Designing a minibinder against a Variovorax antitoxin

The target was a putative toxin-antitoxin system antitoxin component from an unclassified Variovorax, possibly a single domain of it: MAIPARTFHRRQQKAETLSATETDRVLRIVRIASHAAQVFGSEEKARRWLSKDNRMLGATPLQMLSTDAGAHEVEAELNRIEFGDFA

The starting design was a 92-residue minibinder: SSPFSAEELARMFDAVVDYLKKKFGLDRDSLRILRRLLRKFLKAYEKGKTKKARKILKELAKAAERIEKSGYKDAAAIIRIIITILEEILDQ

Predicted starting complex, target first:
């Protein structure tokens, strides 16, 4: 069984020894910031969306970003907003 | 929930700076200022000094304003969104 991610993470000072999943989580947050700005067409609208309770998420998108699962859900919601109109 | 570790934030900051450089061609002086402020934030965050960390976010907002006035509106927009995320992390 692999070392628990929290224990492994605390022993490693640099990202070079982190798992691919941990690397993707960090980069996902940067992508979420970029994606929201693109989807809403202005940074002000993106920040407002991130800060307001979202019925589809059950929380504010910002609160969701504190966990890996929450960040995934925020990214999925942005995808639905961007592409859901095609379906 | 699990808050971000200092190591995770450090990696996020490196990714943000690299993204701004590659996507928008942000100038070297602006990148240097951003790296310095983000490192100061990280040190305050590691020590649990929330008031100092919030003060550094205000400095980062001023840097974003200068970046915007230099013609990098989209880069400044990303920086402002990152500031909002960091404020939420401090509120956790």

The site was largely helical, with hydrophobic target residues such as Ile29, Val30, Ala33, Leu62 and Leu65 bordered by the polar Arg25, Ser34, Glu43 and Arg47. The binder met it mainly through helices 1 and 4. All structures and binding verdicts here came from computation, not experiment. Below, target residues are labelled as such, and all others belong to the binder.

The first candidate had tyrosine in place of Glu7, a helix 1 residue without a steady target contact. The modelled interaction stayed about the same. Tyr7 lay against target Glu22 and the pose shifted, but the start remained the current lead.

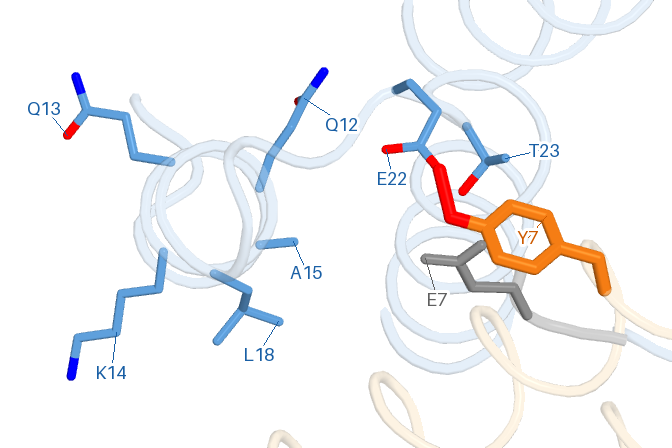
Tyrosine in place of Glu7 near target Leu18 and Glu22, with the old side chain gray, the new one orange and the target's residues blue. Only one of the repeated predictions is pictured each time, with dashes for its possible hydrogen bonds; the text follows the consensus of the predictions, so the two can differ.

Next came lysine in place of both Pro3, which grazed target Ser66 from the opening loop, and Glu8, which formed a salt bridge with target Arg25 from helix 1. The pair was predicted to impair binding, and no reliable pose emerged. A positive charge facing arginine was a plausible cause, though losing the rigid proline may have mattered too.

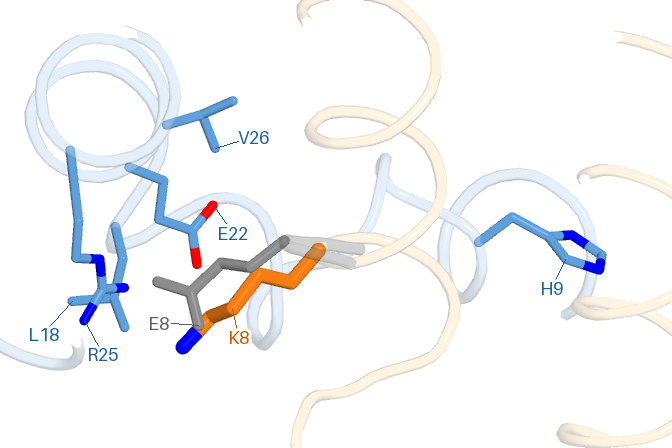
Lysine in place of Glu8, near target Glu22 and Arg25.

In helix 4, lysine was tried in place of Arg80, which rested against target Glu43. This candidate was superior by the score and became the current lead. Lys80 kept both the positive charge and the neighbor, so the contacts did not explain the gain.

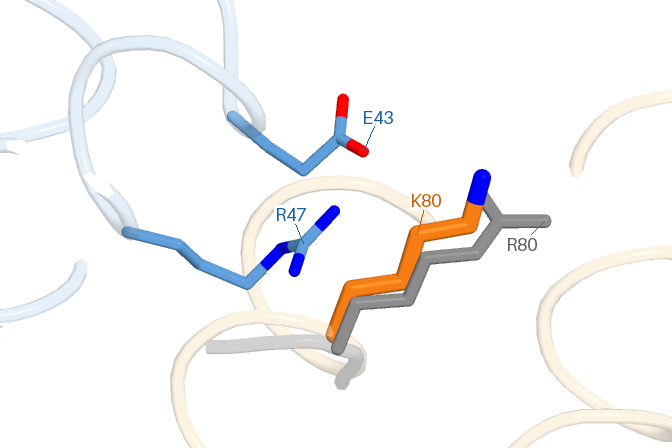
Lysine in place of Arg80, near target Glu43 and Arg47.

Asparagine in place of Met12, which lay on target Val26 and Ile29, was combined with histidine in place of Ile78, a helix 4 neighbor of target Ser34. The result was far less likely to bind, by the model, and could not be placed with confidence. Both mutations put polar groups where hydrophobic ones had been, probably making burial costly.

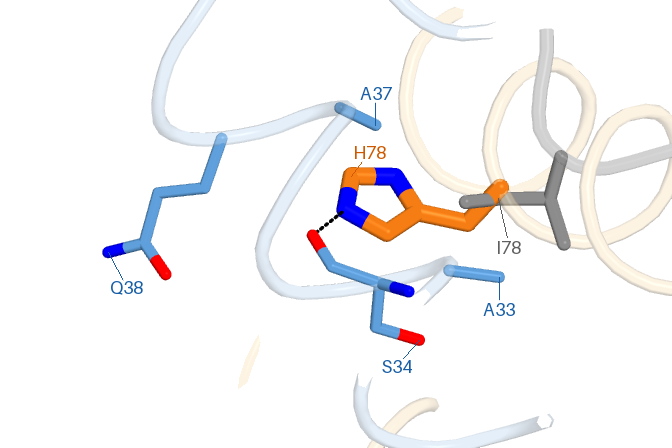
Histidine in place of Ile78, near target Ala33 and Ser34.

In the opening loop, one candidate carried leucine in place of Ser2, which had no steady partner, and tryptophan in place of Phe4, which touched target Arg25 and Ile29. The modelled interaction got weaker. Trp4 additionally reached target Ser66, while Leu2 found no partner. The pose shifted, giving Arg11 a salt bridge to target Glu22 but separating Tyr19 from target Ser34 and Ile85 from target Leu65. The larger ring may have displaced the helices.

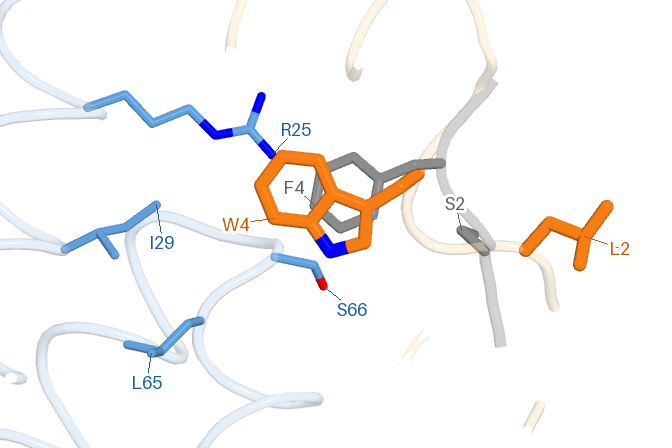
Tryptophan in place of Phe4 and leucine in place of Ser2, with target Arg25, Ile29, Leu65 and Ser66.

Lysine in place of Glu8, the partner of target Arg25, returned alongside serine in place of Ala77, which sat against target Glu43 in helix 4. This was far inferior by the score, with no dependable pose. Charge reversal had now accompanied a lost pose twice, which strengthened the suspicion of repulsion without isolating it.

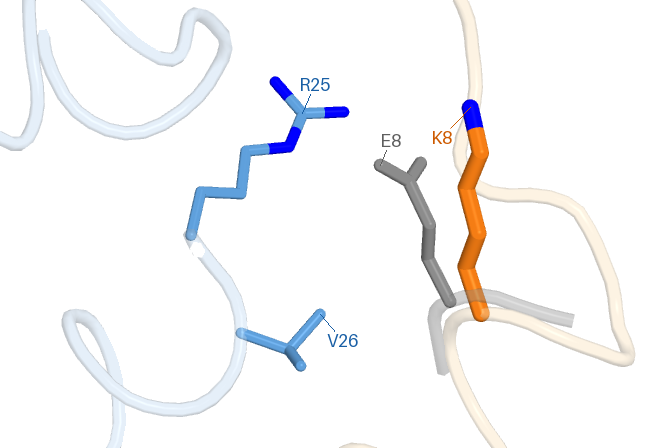
Lysine in place of Glu8, beside target Arg25 and Val26.

Glutamate in place of Ser1 altered a chain end with no lasting target contact. Predicted binding was essentially unchanged, and the current lead stayed. Glu1 also found no partner, although Tyr19 lost touch with target Val30.

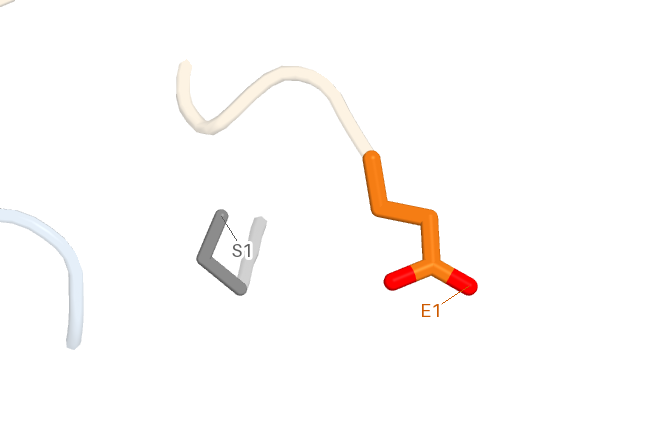
Glutamate in place of Ser1, with no target residue close enough to draw.

Another candidate had aspartate in place of Ser2 and glutamine in place of Lys23 in helix 1, where neither original residue steadily touched the target. It was predicted to impair binding severely, leaving the pose uncertain. The contacts offered no explanation.

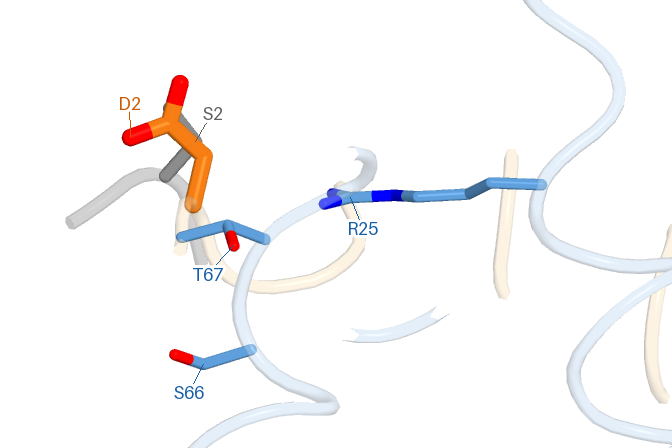
Aspartate in place of Ser2, near target Arg25, Ser66 and Thr67.

Tyrosine in place of Phe4, which lay on target Arg25 and Ile29, came with glycine in place of Ala77, beside target Glu43. The modelled interaction got much weaker, and no trustworthy pose was found. The hydroxyl may have suited its hydrophobic surroundings poorly, or glycine may have loosened helix 4.

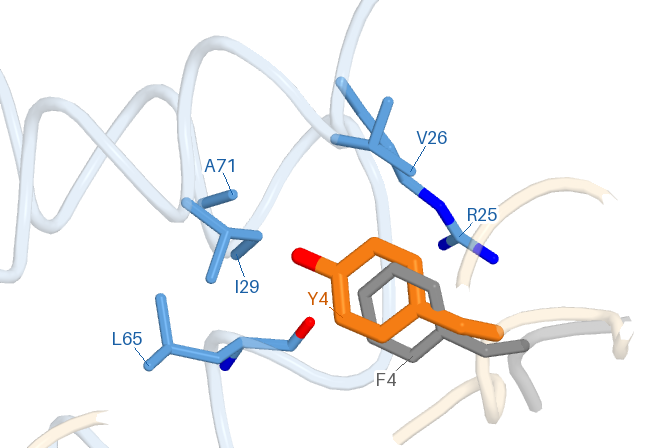
Tyrosine in place of Phe4, near target Arg25, Ile29 and Leu65.

Two side chains were then shortened, with alanine in place of Val16, which brushed target Val30 from helix 1, and valine in place of Ile82, which met target Ala33 from helix 4. By the model, this candidate was less likely to bind. Ala16 still brushed its partner, but Val82 no longer made steady contact, suggesting looser packing.

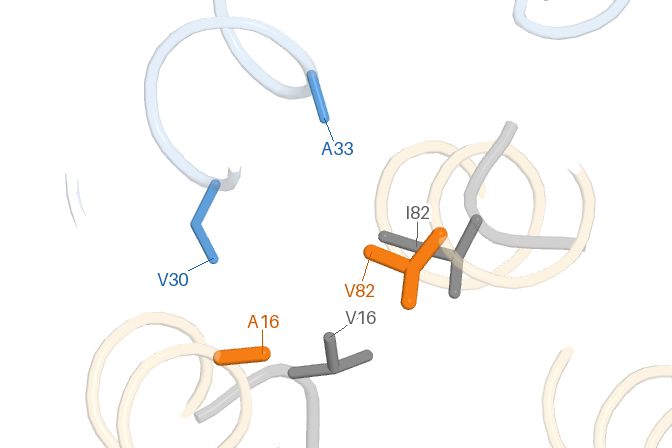
Alanine in place of Val16 and valine in place of Ile82, with target Val30 and Ala33.

Tyrosine in place of Phe24, a helix 1 residue without a steady partner, was paired with histidine in place of Glu88, which leaned on target Leu62 from helix 4. The pair was predicted to improve binding greatly and became the current lead. Tyr24 only skimmed target Ser34, whereas His88 lay against target Leu62 and Gln63 and hydrogen-bonded to the former's backbone. A ring able both to pack and to donate a hydrogen bond plausibly suited this spot better than a carboxylate.

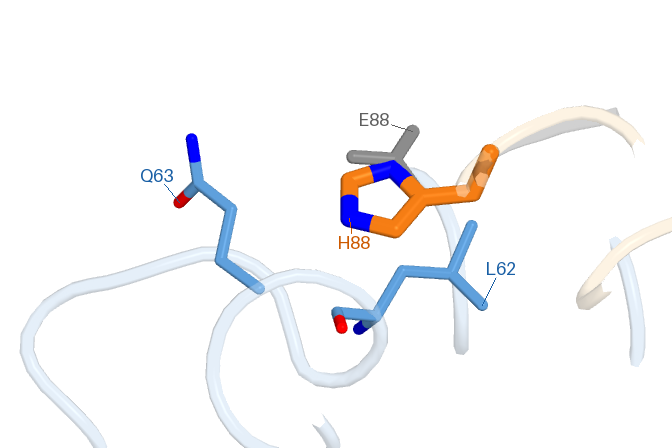
Histidine in place of Glu88, beside target Leu62 and Gln63.

Isoleucine in place of Phe4, still resting on target Arg25 and Ile29, was tested with histidine in place of Arg11, a helix 1 neighbor of target Leu18. This combination was inferior by the score. His11 kept its contact, but Ile4 lost target Ile29 and only grazed target Arg25, perhaps lacking the reach of a phenyl ring.

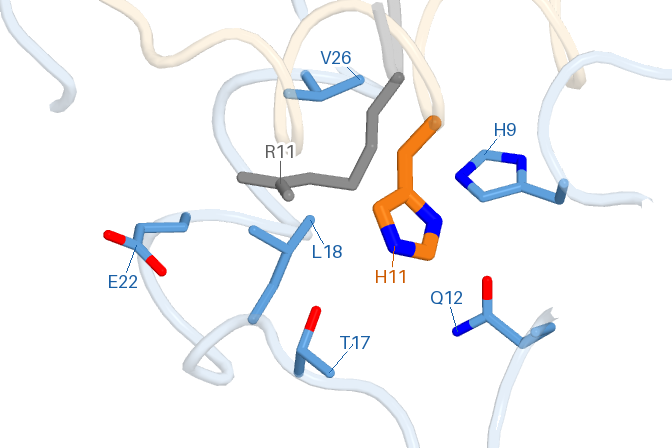
Histidine in place of Arg11, near target Leu18, Glu22 and Val26.

The next candidate put aspartate in place of Glu8, which bridged to target Arg25 but lay near the like-charged target Glu22, and phenylalanine in place of Ile78, beside target Ser34. The modelled interaction got stronger, making this the current lead. Asp8 kept the salt bridge, touched target Val26 and stood clear of target Glu22 in this pose. Phe78 spread across target Val30, Ala33 and Ser34, while Lys23 took over from Tyr19 in hydrogen-bonding to that serine. Broader hydrophobic cover or reduced repulsion could have been responsible.

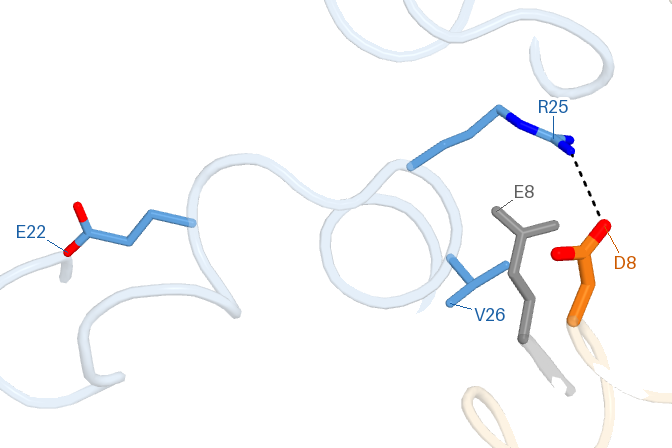
Aspartate in place of Glu8, with target Glu22, Arg25 and Val26.

Glycine was tried in place of Ser2, which still had no steady partner. The candidate was about as likely to bind, by the model, and was not adopted. Gly2 likewise stayed off the target.

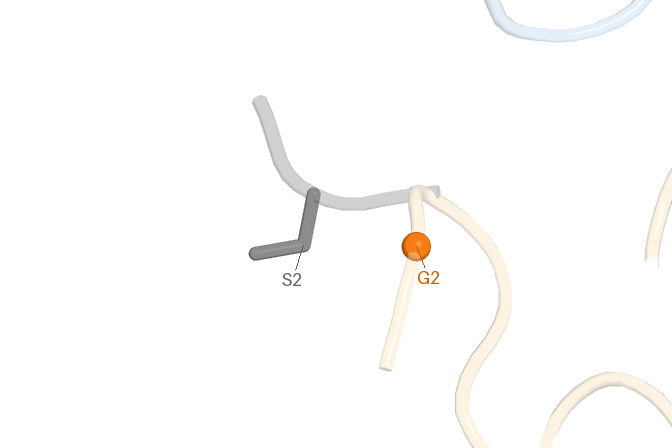
Glycine in place of Ser2, with no target residue within drawing range.

Along helix 1, alanine in place of Met12, which covered target Val26 and Ile29, accompanied leucine in place of Ala15, which sat on target Val30. This was predicted to impair binding sharply. Both new side chains made only glancing contacts, Val16 left target Val30, and Lys23 and Tyr24 lost their hydrogen bonds to target Ser34. Moving bulk along the helix probably spoiled its fit.

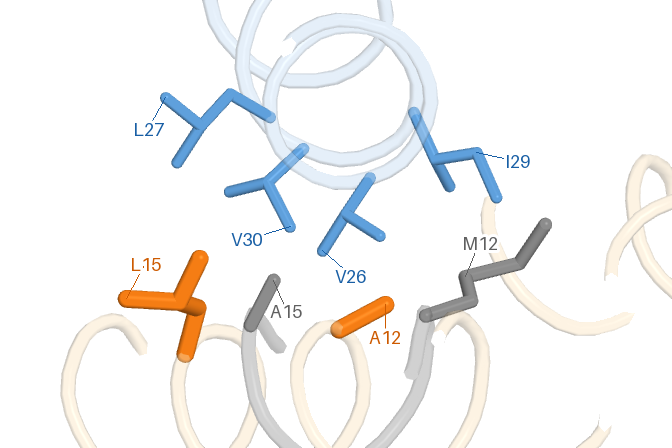
Alanine in place of Met12 and leucine in place of Ala15, with target Val26, Leu27, Ile29 and Val30.

Valine in place of Arg11, by then only skimming target Val26, was joined by threonine in place of Val16, which lay on target Val30. Superior by the score, this candidate became the current lead. Val11 settled against target Leu18 and Val26, while Thr16 touched target Val30 only lightly. Phe4 gained target Leu65, Met12 traded target Ile29 for target Val30, and Asp8 came near target Glu22. A compact hydrophobic residue at position 11 plausibly matched its neighbors, though neither mutation was tested alone.

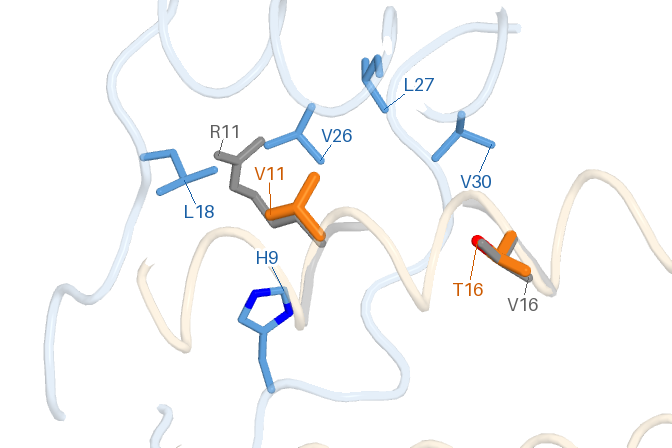
Valine in place of Arg11 and threonine in place of Val16, with target Leu18, Val26 and Val30.

Phenylalanine in place of Tyr24 removed a hydroxyl that hydrogen-bonded to target Ser34. The modelled interaction hardly changed, and the current lead kept its tyrosine. Phe24 still touched that serine, though Lys23 also lost its bond to it. These bonds thus seemed dispensable, pointing to His88 as the likelier source of the earlier large gain.

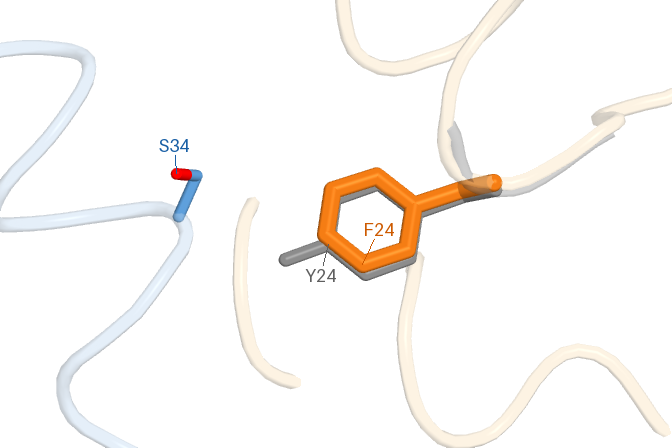
Phenylalanine in place of Tyr24, beside target Ser34.

Tryptophan was introduced in place of both Ala10, which met target His9 from helix 1, and Thr84, which met target Arg47 from helix 4. The candidate was far less likely to bind, by the model. Trp10 had no steady partner, while Trp84 spanned target Arg47, Leu50, Ser51 and Leu62. The pose shifted, breaking the His88 hydrogen bond and parting Ile85 from target Leu65 and Pro3 from target Ser66. The added bulk apparently cost more than it supplied.

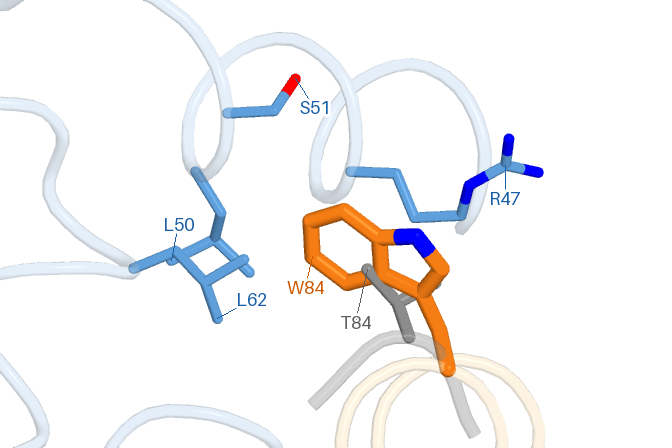
Tryptophan in place of Thr84, with target Arg47, Leu50, Ser51 and Leu62.

The best design overall carried Asp8, Val11, Thr16, Tyr24, Phe78, Lys80 and His88, and was far superior to the start by the score, with a confidently predicted interface: SSPFSAEDLAVMFDATVDYLKKKYGLDRDSLRILRRLLRKFLKAYEKGKTKKARKILKELAKAAERIEKSGYKDAAAFIKIIITILEHILDQ

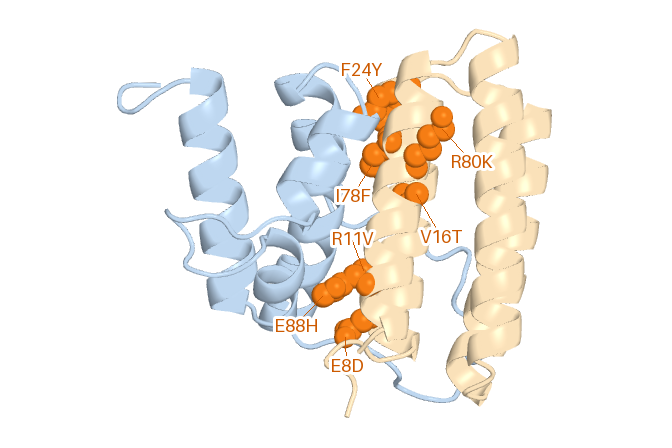
The final complex, with the target pale blue, the binder pale orange and side chains that differ from the start as orange spheres.

The predictions favored a well-fitted hydrophobic surface over target Val26, Ile29, Val30, Ala33 and Leu65, supplied by Phe4, Val11, Met12, a small Ala15, Phe78, Ile81, Ile82 and Ile85. Around it, they favored an acid at position 8 facing target Arg25, alanine at 77 and lysine at 80 beside target Glu43, and histidine at 88 bonding to the backbone of target Leu62. Phe13, Asp14, Val17, Leu38 and Arg39 also gathered around target Phe8, but their importance went untested.

The predictions disfavored candidates with lysine at position 8, replacements for Phe4, Met12 or Ala77, histidine at 78, a shorter side chain at 82, or tryptophans at 10 and 84. Each of these came with a second mutation, so individual blame remained uncertain. More broadly, added contacts were not favored when they came at the expense of the existing fit.